Target, a DUF721 domain-containing protein from a Cytophagales bacterium: MAFGRNSKPTYRKSVAVTAGDAIAELLKLYQLEGKFNETFVVANWEKIMGKTISSRTEKIFFKDKLMFLKLSSSPLKKDMMLSKQTIIDLINKEAGAKVVEDVVFL

Starting nanobody, numbered sequentially along the chain: EVQLVESGGGLVQAGESLRLSCAASGSVTAILDEGWYRQPPGKQREGVAAILLHIIPHYAESVKGRFAISKANAKNTVYLQMNSLRPEDTAVYYCKVETSDGDYWGQGTQVTVSS

Co-folded model of the target and the binder:
């Protein structure tokens, strides 16, 4: 025991976390994971969507779980709007989390 | 690595139809986009039709309503149905696939539409 003392902190506090502290840490992780997942989608946009869509993407950003997307091609925009839900499902699958609830075409 | 085999080109009269086929083999699970390009005589290669993200058809304005792209997933084959052909559709047609590792092109098939 005392010898283990120098070697290992007693479990000093594996048990010190309150329910309030645990809830706060979970909320913080959710916010950080949300921002990380959005950054992942933007950083990997070409890999997820392919060169045709990525080369015609002028602007992409998030507000909450809405993805705002500005395309330089009106015909492409129209075709993508017709398949909006498929696009949402693909992005969330590639991110491994529900990053996008809806896409707003600018 | 993906190998592409094109077929279905030829000489037809204006107003007739042709169907092009592009059979893909090799690392086909890596394919993101599949499509058709064409190079008219003396002009630059231009996009014709594509299936984006495996499901979203997209067409050049000049062929929309006349051409239809489709895929038979079990055969890894992409088709281009070309209806109401016009002399200006005369070109070498190329199949292209985009993968995570790079783009692959077919050898091209000649389509000639006479008046």
């Amino acid at each position: 025991m005392a010898f283990g003392r120098n070697s290992k902190p007693t479990y000093r506090k594996s048990v010190a976390v309150t329910a309030g502290d645990a809830i706060a840490e979970l909320l913080k992780l959710y916010q950080l994971e949300g921002k990380f997942n959005e950054t992942f989608v933007v950083a990997n946009w070409e890999k997820i969507m392919g060169k045709t869509i990525s080369s015609r993407t002028e602007k992409i950003f998030f507000k909450d779980k809405l993805m705002f997307l500005k395309l330089s091609s009106s015909p492409l925009k129209k075709d993508m709007m017709l398949s909006k839900q498929t696009i949402i499902d693909l992005i969330n699958k590639e991110a491994g989390a529900k990053v996008v609830e809806d896409v707003v075409f600018l | 690595e993906v190998q592409l085999v094109e077929s279905g080109g030829g000489l037809v009269q204006a107003g007739e139809s042709l169907r092009l086929s592009c059979a893909a083999s090799g690392s086909v699970t890596a394919i993101l986009d599949e499509g058709w390009y064409r190079q008219p005589p003396g002009k630059q290669r231009e996009g014709v039709a594509a299936i984006l993200l495996h499901i979203i058809p997209h067409y050049a304005e000049s062929v929309k309503g006349r051409f239809a792209i489709s895929k038979a997933n079990a055969k890894n084959t992409v088709y281009l149905q070309m209806n109401s052909l016009r002399p200006e559709d005369t070109a070498v047609y190329y199949c292209k696939v985009e993968t995570s590792d790079g783009d692959y092109w077919g050898q091209g098939t000649q389509v000639t539409v006479s008046s």

All structures and binding effects here are computed, and only experiments could confirm them.

## Variant 1

Problem: Would D33H/L52I/I56V, in CDR1 and CDR2, likely compromise the binder's hold on the target?

Solution: Yes, the predicted hold weakens. Neither design can be placed reliably on the target, so contacts cannot explain the cost of removing an acid and reshaping two hydrophobic side chains. The starting design remains the incumbent.

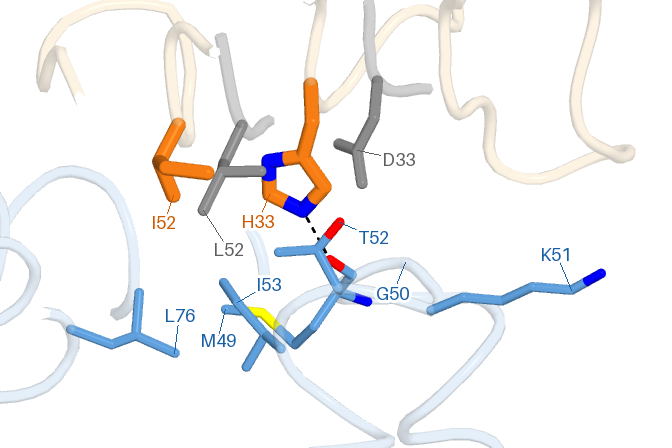
D33H/L52I near target Met49, Thr52 and Ile53, with old side chains gray, new ones orange and target residues blue. Only one of the repeated predictions is pictured each time, with dashes for its possible hydrogen bonds; a bond that most other predictions lack is treated as absent in the text.

## Variant 2

Problem: Say whether L52V/L53G, in CDR2, raises binding.

Solution: It doesn't; predicted binding is about flat. The binding arrangement is uncertain before and after, so trimming these leucines says little about their value in a settled interface. The incumbent stays.

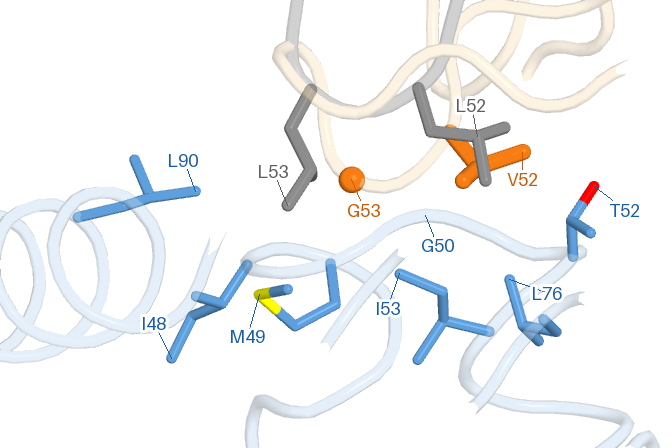
L52V/L53G beside target Met49, Thr52, Ile53 and Leu90.

## Variant 3

Problem: Is L52S/L53F, in CDR2, neutral as far as binding goes?

Solution: No, it is predicted to be detrimental. One leucine becomes small and polar and the other aromatic, but there is still no dependable pose to show why that hurts. Neither edit is kept.

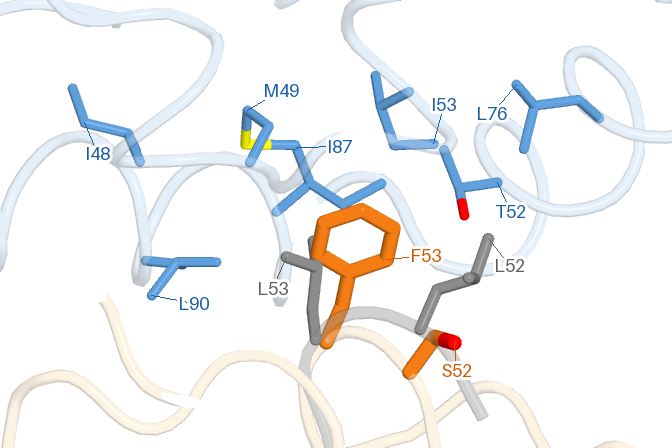
L52S/L53F with target Met49, Ile53, Ile87 and Leu90.

## Variant 4

Problem: What is the net effect of H58N/E98K, in CDR2 and CDR3?

Solution: A net loss in computed binding. A ring becomes an amide and a negative charge turns positive, but with both poses uncertain, the cause is unresolved. The starting design carries on.

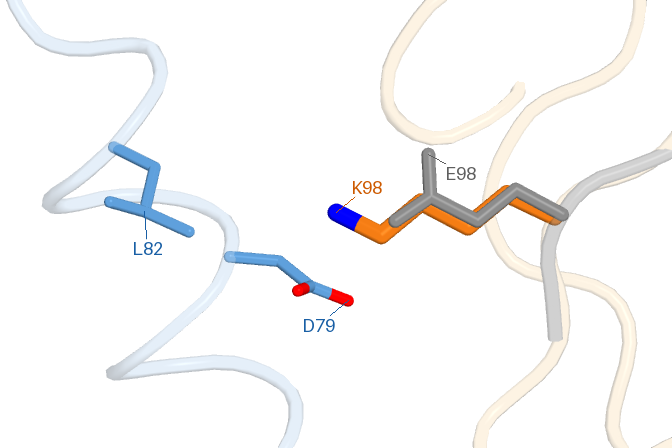
E98K near target Asp79 and Leu82, with the old binder laid onto the new pose.

## Variant 5

Problem: Does D33E/G102N, in CDR1 and CDR3, represent an improvement in binding?

Solution: Yes, a large predicted improvement. The binder now takes a well-defined position, its Glu33 hydrogen-bonding to target Thr52, while its Asn102 makes no lasting contact. Glutamate's extra methylene may give the reach that aspartate lacks, although the edits are not tested separately. This variant becomes the incumbent.

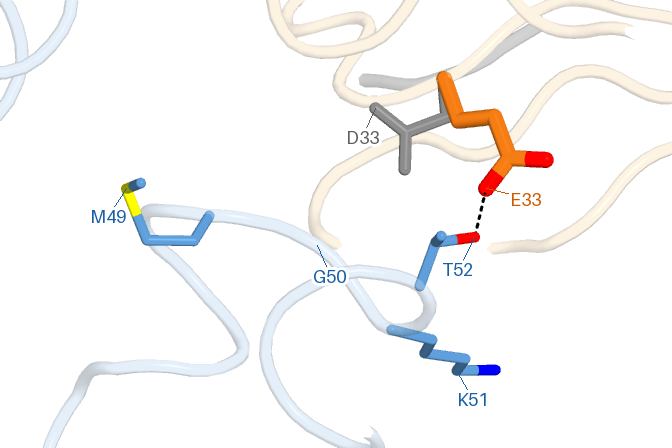
D33E alongside target Met49, Gly50, Lys51 and Thr52.

## Variant 6

Problem: Would L52F/L53M, in CDR2, likely loosen the binder's grip?

Solution: Yes, it is expected to loosen greatly. In the incumbent, binder Leu52 rests against target Thr52 and Ile53, and binder Leu53 against target Met49, Ile53 and Leu90. The variant has no reliable placement. Both replacements are hydrophobic, which suggests that this helical patch also selects for shape. The leucines stay.

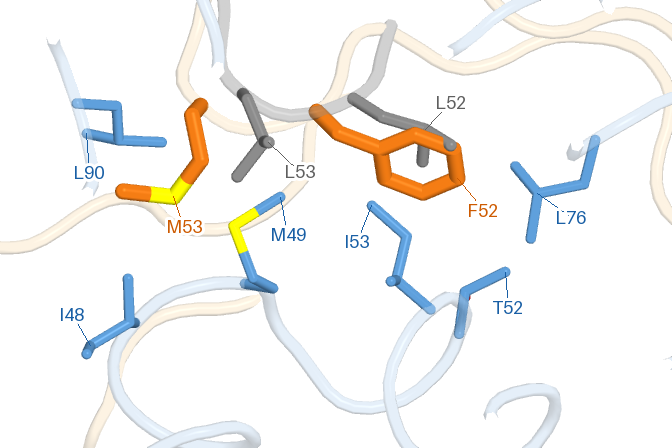
L52F/L53M among target Met49, Thr52, Ile53 and Leu90.

## Variant 7

Problem: Say whether V28I/A30G/I55T, in CDR1 and CDR2, raises binding.

Solution: It does, in the prediction. Binder positions 28 and 30 have no consistent target contact before or after. Binder Ile55 lies against target Thr86, whereas the new threonine only grazes target Ser83 and Thr86. A smaller, polar residue may suit these hydroxyl-bearing neighbours, or CDR1 may contribute indirectly; the contacts do not decide it. All three edits carry forward.

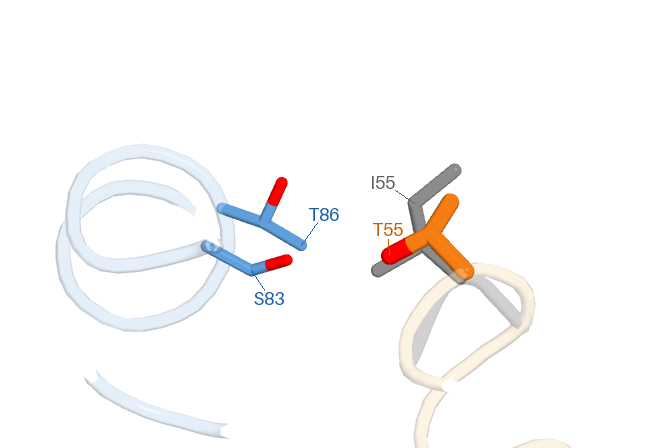
I55T next to target Ser83 and Thr86.

## Variant 8

Problem: Is L53M/T55S, in CDR2, a neutral change for binding?

Solution: No, it is modelled as highly detrimental. Binder Met53 keeps leucine's partners and adds target Ile87, while binder Ser55 brushes target Thr86 but no longer Ser83. Binder Leu32 also gains contact with target Lys47. The added contacts do not explain the loss, though flexible methionine may fit less snugly than branched leucine. The incumbent stands.

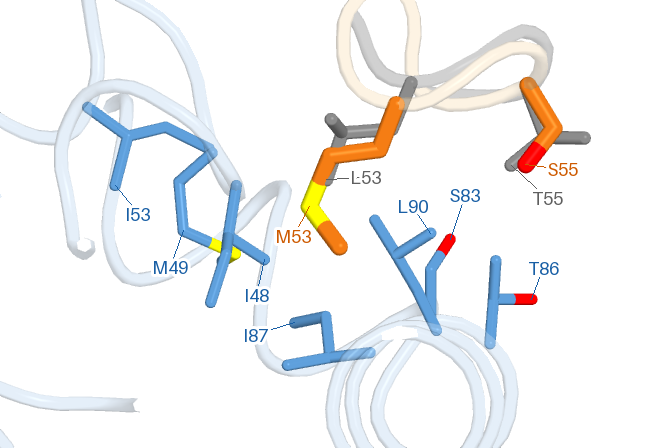
L53M/T55S with target Met49, Ile53, Thr86, Ile87 and Leu90.

## Variant 9

Problem: What is the net effect when the incumbent's CDR2 receives L52F/I56F/P57I?

Solution: A large net loss in predicted binding. Binder Phe52 still meets target Thr52 and Ile53, and binder Ile57, like the proline, skims target Asp79. Binder Phe56 keeps isoleucine's contacts with target Asp79, Ser83 and Ile87 and adds Ile53 and Met80. Binder Tyr37 gains a hydrogen bond to target Thr52, but binder Leu53 loses target Ile53, so the rings may be displacing a better fit. The edits are dropped.

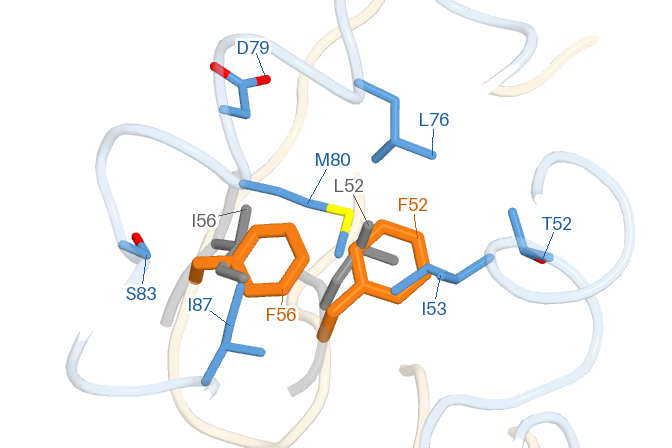
L52F/I56F among target Thr52, Ile53, Asp79, Met80 and Ile87.

## Variant 10

Problem: Does L52Y/S100D, in CDR2 and CDR3, improve binding?

Solution: No, it is a severe predicted regression, and the pose becomes uncertain. Tyrosine may be too bulky where binder Leu52 meets target Thr52 and Ile53. The aspartate, replacing a serine in light contact with target Lys47, could also contribute. The incumbent is unchanged.

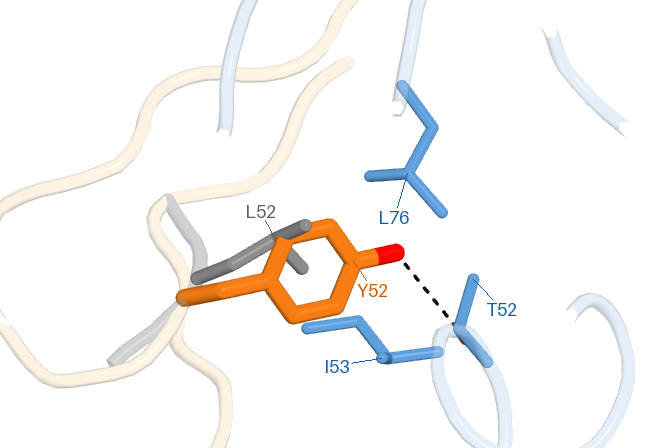
L52Y beside target Thr52, Ile53 and Leu76.

## Variant 11

Problem: Would L53V/D103E, in CDR2 and CDR3, likely compromise the hold on the target?

Solution: Yes, the computed hold is far weaker. Binder Val53 retains target Met49 and Leu90 but loses Ile53. Binder Glu103 preserves aspartate's salt bridge to target Lys51, and binder Thr55 settles against target Thr86. Valine is plausibly too short to span the hydrophobic patch. Neither edit is adopted.

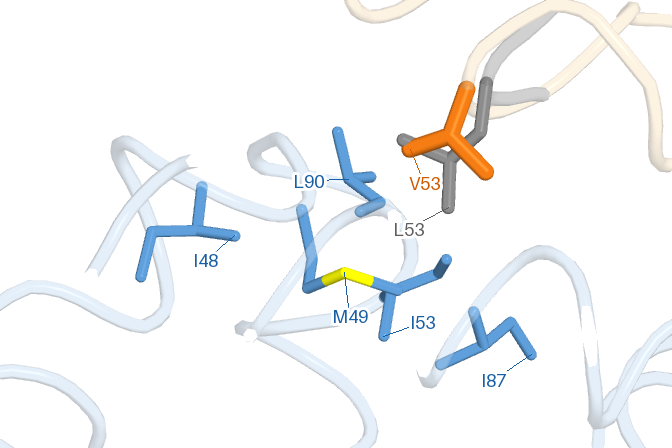
L53V with target Met49, Ile53, Ile87 and Leu90.

## Variant 12

Problem: Say whether L32E/L52Y/H58F, in CDR1 and CDR2, raises binding.

Solution: It doesn't; predicted binding falls sharply, and no clear pose remains. In the incumbent, binder Leu32 covers target Gly50, while binder His58 leans on target Pro75 and Leu76 and hydrogen-bonds to Asp79. Phenylalanine cannot make that bond, glutamate puts charge at a nonpolar contact, and tyrosine again enlarges binder position 52. Any of these could matter, and all are discarded.

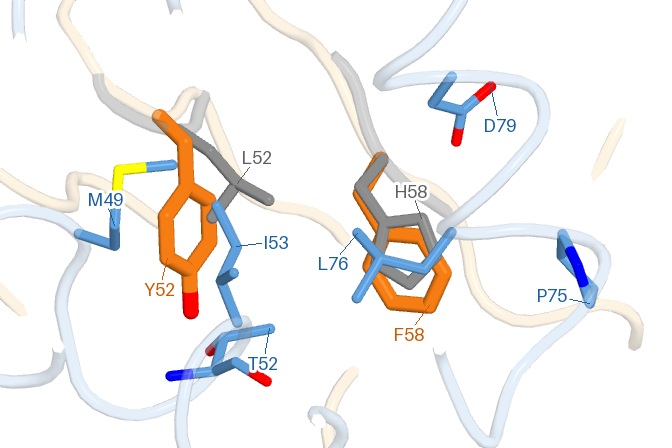
L52Y/H58F near target Thr52, Ile53, Pro75, Leu76 and Asp79, with the variant laid onto the earlier design's pose.

## Variant 13

Problem: Is L53W/I56N/E98Q, in CDR2 and CDR3, neutral for binding?

Solution: No, it is predicted to be very harmful, and the binder's placement becomes unreliable. Tryptophan may overfill the site of binder Leu53, and asparagine may poorly replace binder Ile56 against hydrophobic target Ile87. Glutamine removes the charge of binder Glu98, which lies along target Lys51 and hydrogen-bonds to its backbone. These effects cannot be separated, and the incumbent stays.

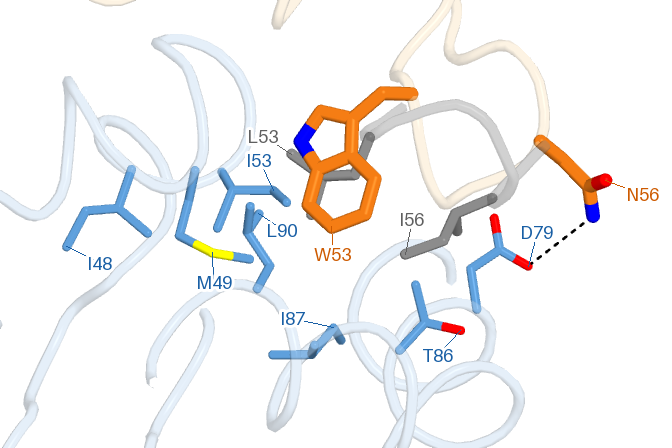
L53W/I56N among target Met49, Ile53, Asp79, Ile87 and Leu90.

## Variant 14

Problem: What is the net effect of H54K/D101G, in CDR2 and CDR3?

Solution: A net gain in modelled binding. Binder position 54 has no persistent target contact with either side chain, and binder Gly101 gives up aspartate's faint contact with target Lys47. The contacts do not account for the gain; altered charge or loop flexibility might. Both edits join the incumbent.

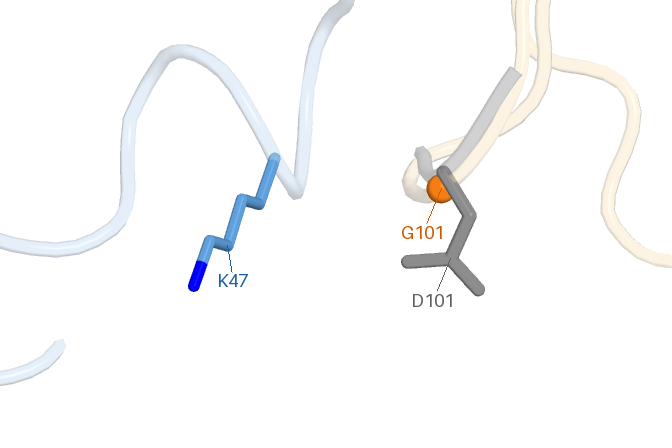
D101G near target Lys47.

## Variant 15

Problem: Does E98D/S100G/D103L, all in CDR3, represent an improvement?

Solution: No, a large regression is predicted. Binder Asp98 forms a salt bridge with target Lys51, but lacks glutamate's backbone hydrogen bond and its fit against target Gly50 and Lys51. Binder Gly100 loses serine's contact with target Lys47, and binder Leu103 loses aspartate's salt bridge to target Lys51. The new charge pair apparently cannot repay these losses. The edits are set aside.

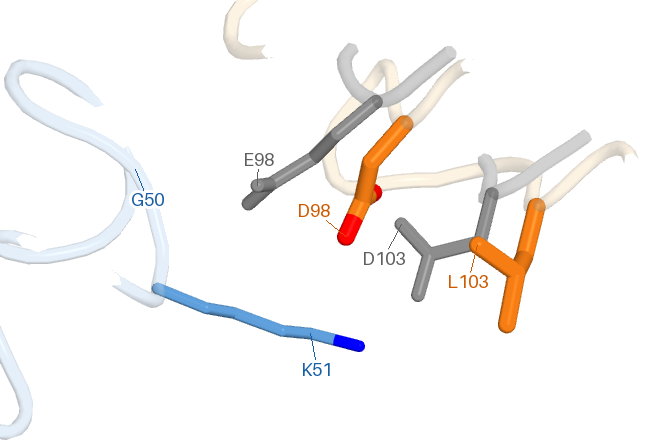
E98D/D103L beside target Gly50 and Lys51.

## Variant 16

Problem: Would I56T/S100G/D103E, in CDR2 and CDR3, likely weaken the binder's hold?

Solution: Yes, the expected hold is much weaker, with no trustworthy pose. Threonine offers less hydrophobic surface where binder Ile56 meets target Asp79, Ser83 and Ile87, and glycine removes the side chain resting on target Lys47. Either seems a likelier cause than D103E, which keeps its charge. The incumbent is retained.

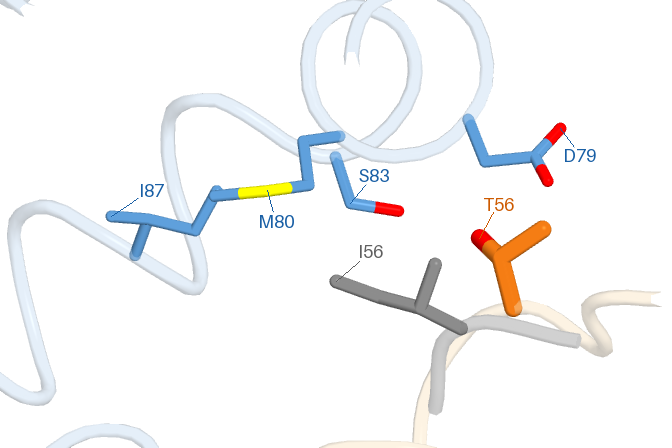
I56T near target Asp79, Met80, Ser83 and Ile87, with the variant laid onto the earlier design's pose.

## Variant 17

Problem: Say whether H58E/S100R, in CDR2 and CDR3, raises binding.

Solution: It doesn't; computed binding drops steeply. Binder Glu58 forms a salt bridge with target Arg56, while binder Arg100 pairs with target Glu94 and hydrogen-bonds to the backbone of target Lys47. Binder Ile56 also gains target Met80. However, histidine's contacts with target Pro75, Leu76 and Asp79 vanish, and binder framework residue Glu61 leaves target Pro75. Salt bridges must compete with water and may be worth less than the fit they replace. Neither edit is kept.

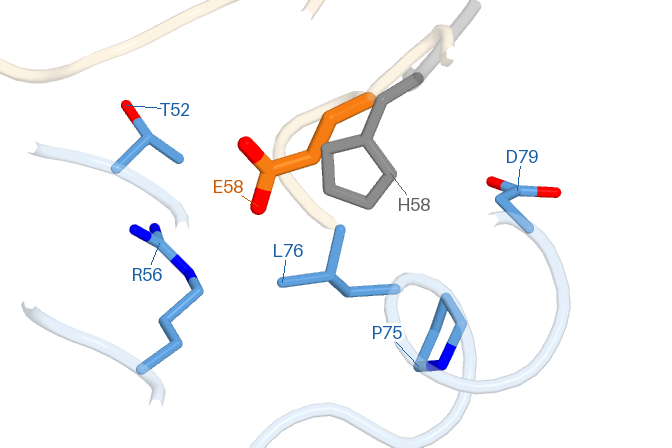
H58E with target Arg56, Pro75, Leu76 and Asp79.

## Variant 18

Problem: Is T55S/D103E, in CDR2 and CDR3, neutral as far as binding goes?

Solution: Yes, it is predicted to be roughly neutral. Binder Ser55, like threonine, grazes target Thr86, and also brushes Ser83. Binder Glu103 keeps the salt bridge to target Lys51 and now lies against it. This tolerance suggests that the edits to binder Leu53 drive the losses in variants 8 and 11. The incumbent stays.

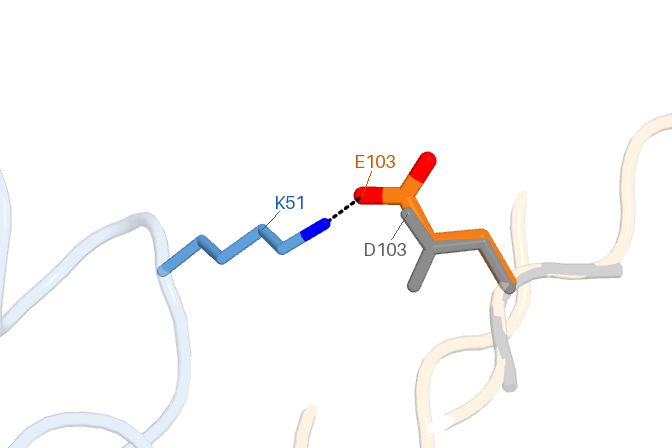
D103E beside target Lys51.

## What the target asks of a binder

The best design overall carries V28I/A30G/D33E/H54K/I55T/D101G/G102N and is predicted to bind far better than the start, with a well-defined interface.

Its sequence: EVQLVESGGGLVQAGESLRLSCAASGSITGILEEGWYRQPPGKQREGVAAILLKTIPHYAESVKGRFAISKANAKNTVYLQMNSLRPEDTAVYYCKVETSGNDYWGQGTQVTVSS

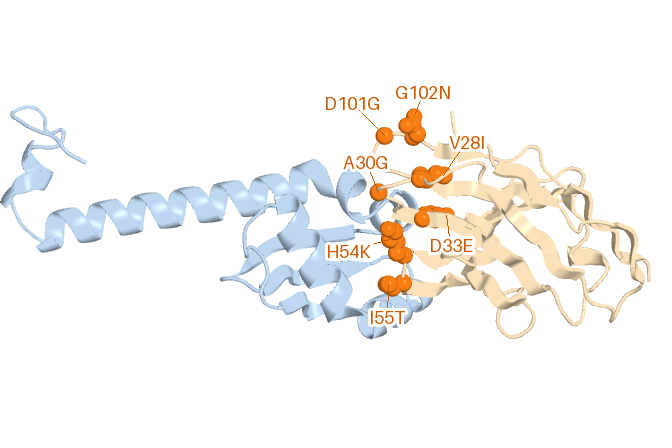
The whole final complex, with the target pale blue, the binder pale orange and side chains that differ from the start as orange spheres.

The predictions favor medium-sized, branched hydrophobic side chains in CDR2 against the target's helices: binder Leu52 on target Thr52 and Ile53, binder Leu53 on target Met49, Ile53 and Leu90, and binder Ile56 on target Asp79, Ser83 and Ile87. Binder His58 supplies both a ring against target Pro75 and Leu76 and a hydrogen bond to Asp79, with binder Glu61 also resting on that proline.

Around target Lys51 and Thr52, they favor acids with suitable reach: binder Glu33 hydrogen-bonds to the threonine, Glu98 to the lysine's backbone, and either aspartate or glutamate at binder position 103 pairs with the lysine's charge. Binder Leu32 and Ser100 extend this patch onto target Gly50 and Lys47 respectively, while binder position 55, at the interface's edge, accepts a small polar residue.

Once this interface is established, the predictions disfavor variants that put aromatics at binder positions 52, 53 or 56, shorten Leu53 or exchange it for methionine, make Ile56 polar, replace His58 or strip the CDR3 contacts, though all this evidence comes from combined edits. They favor preserving the existing fit over simply adding contacts or salt bridges.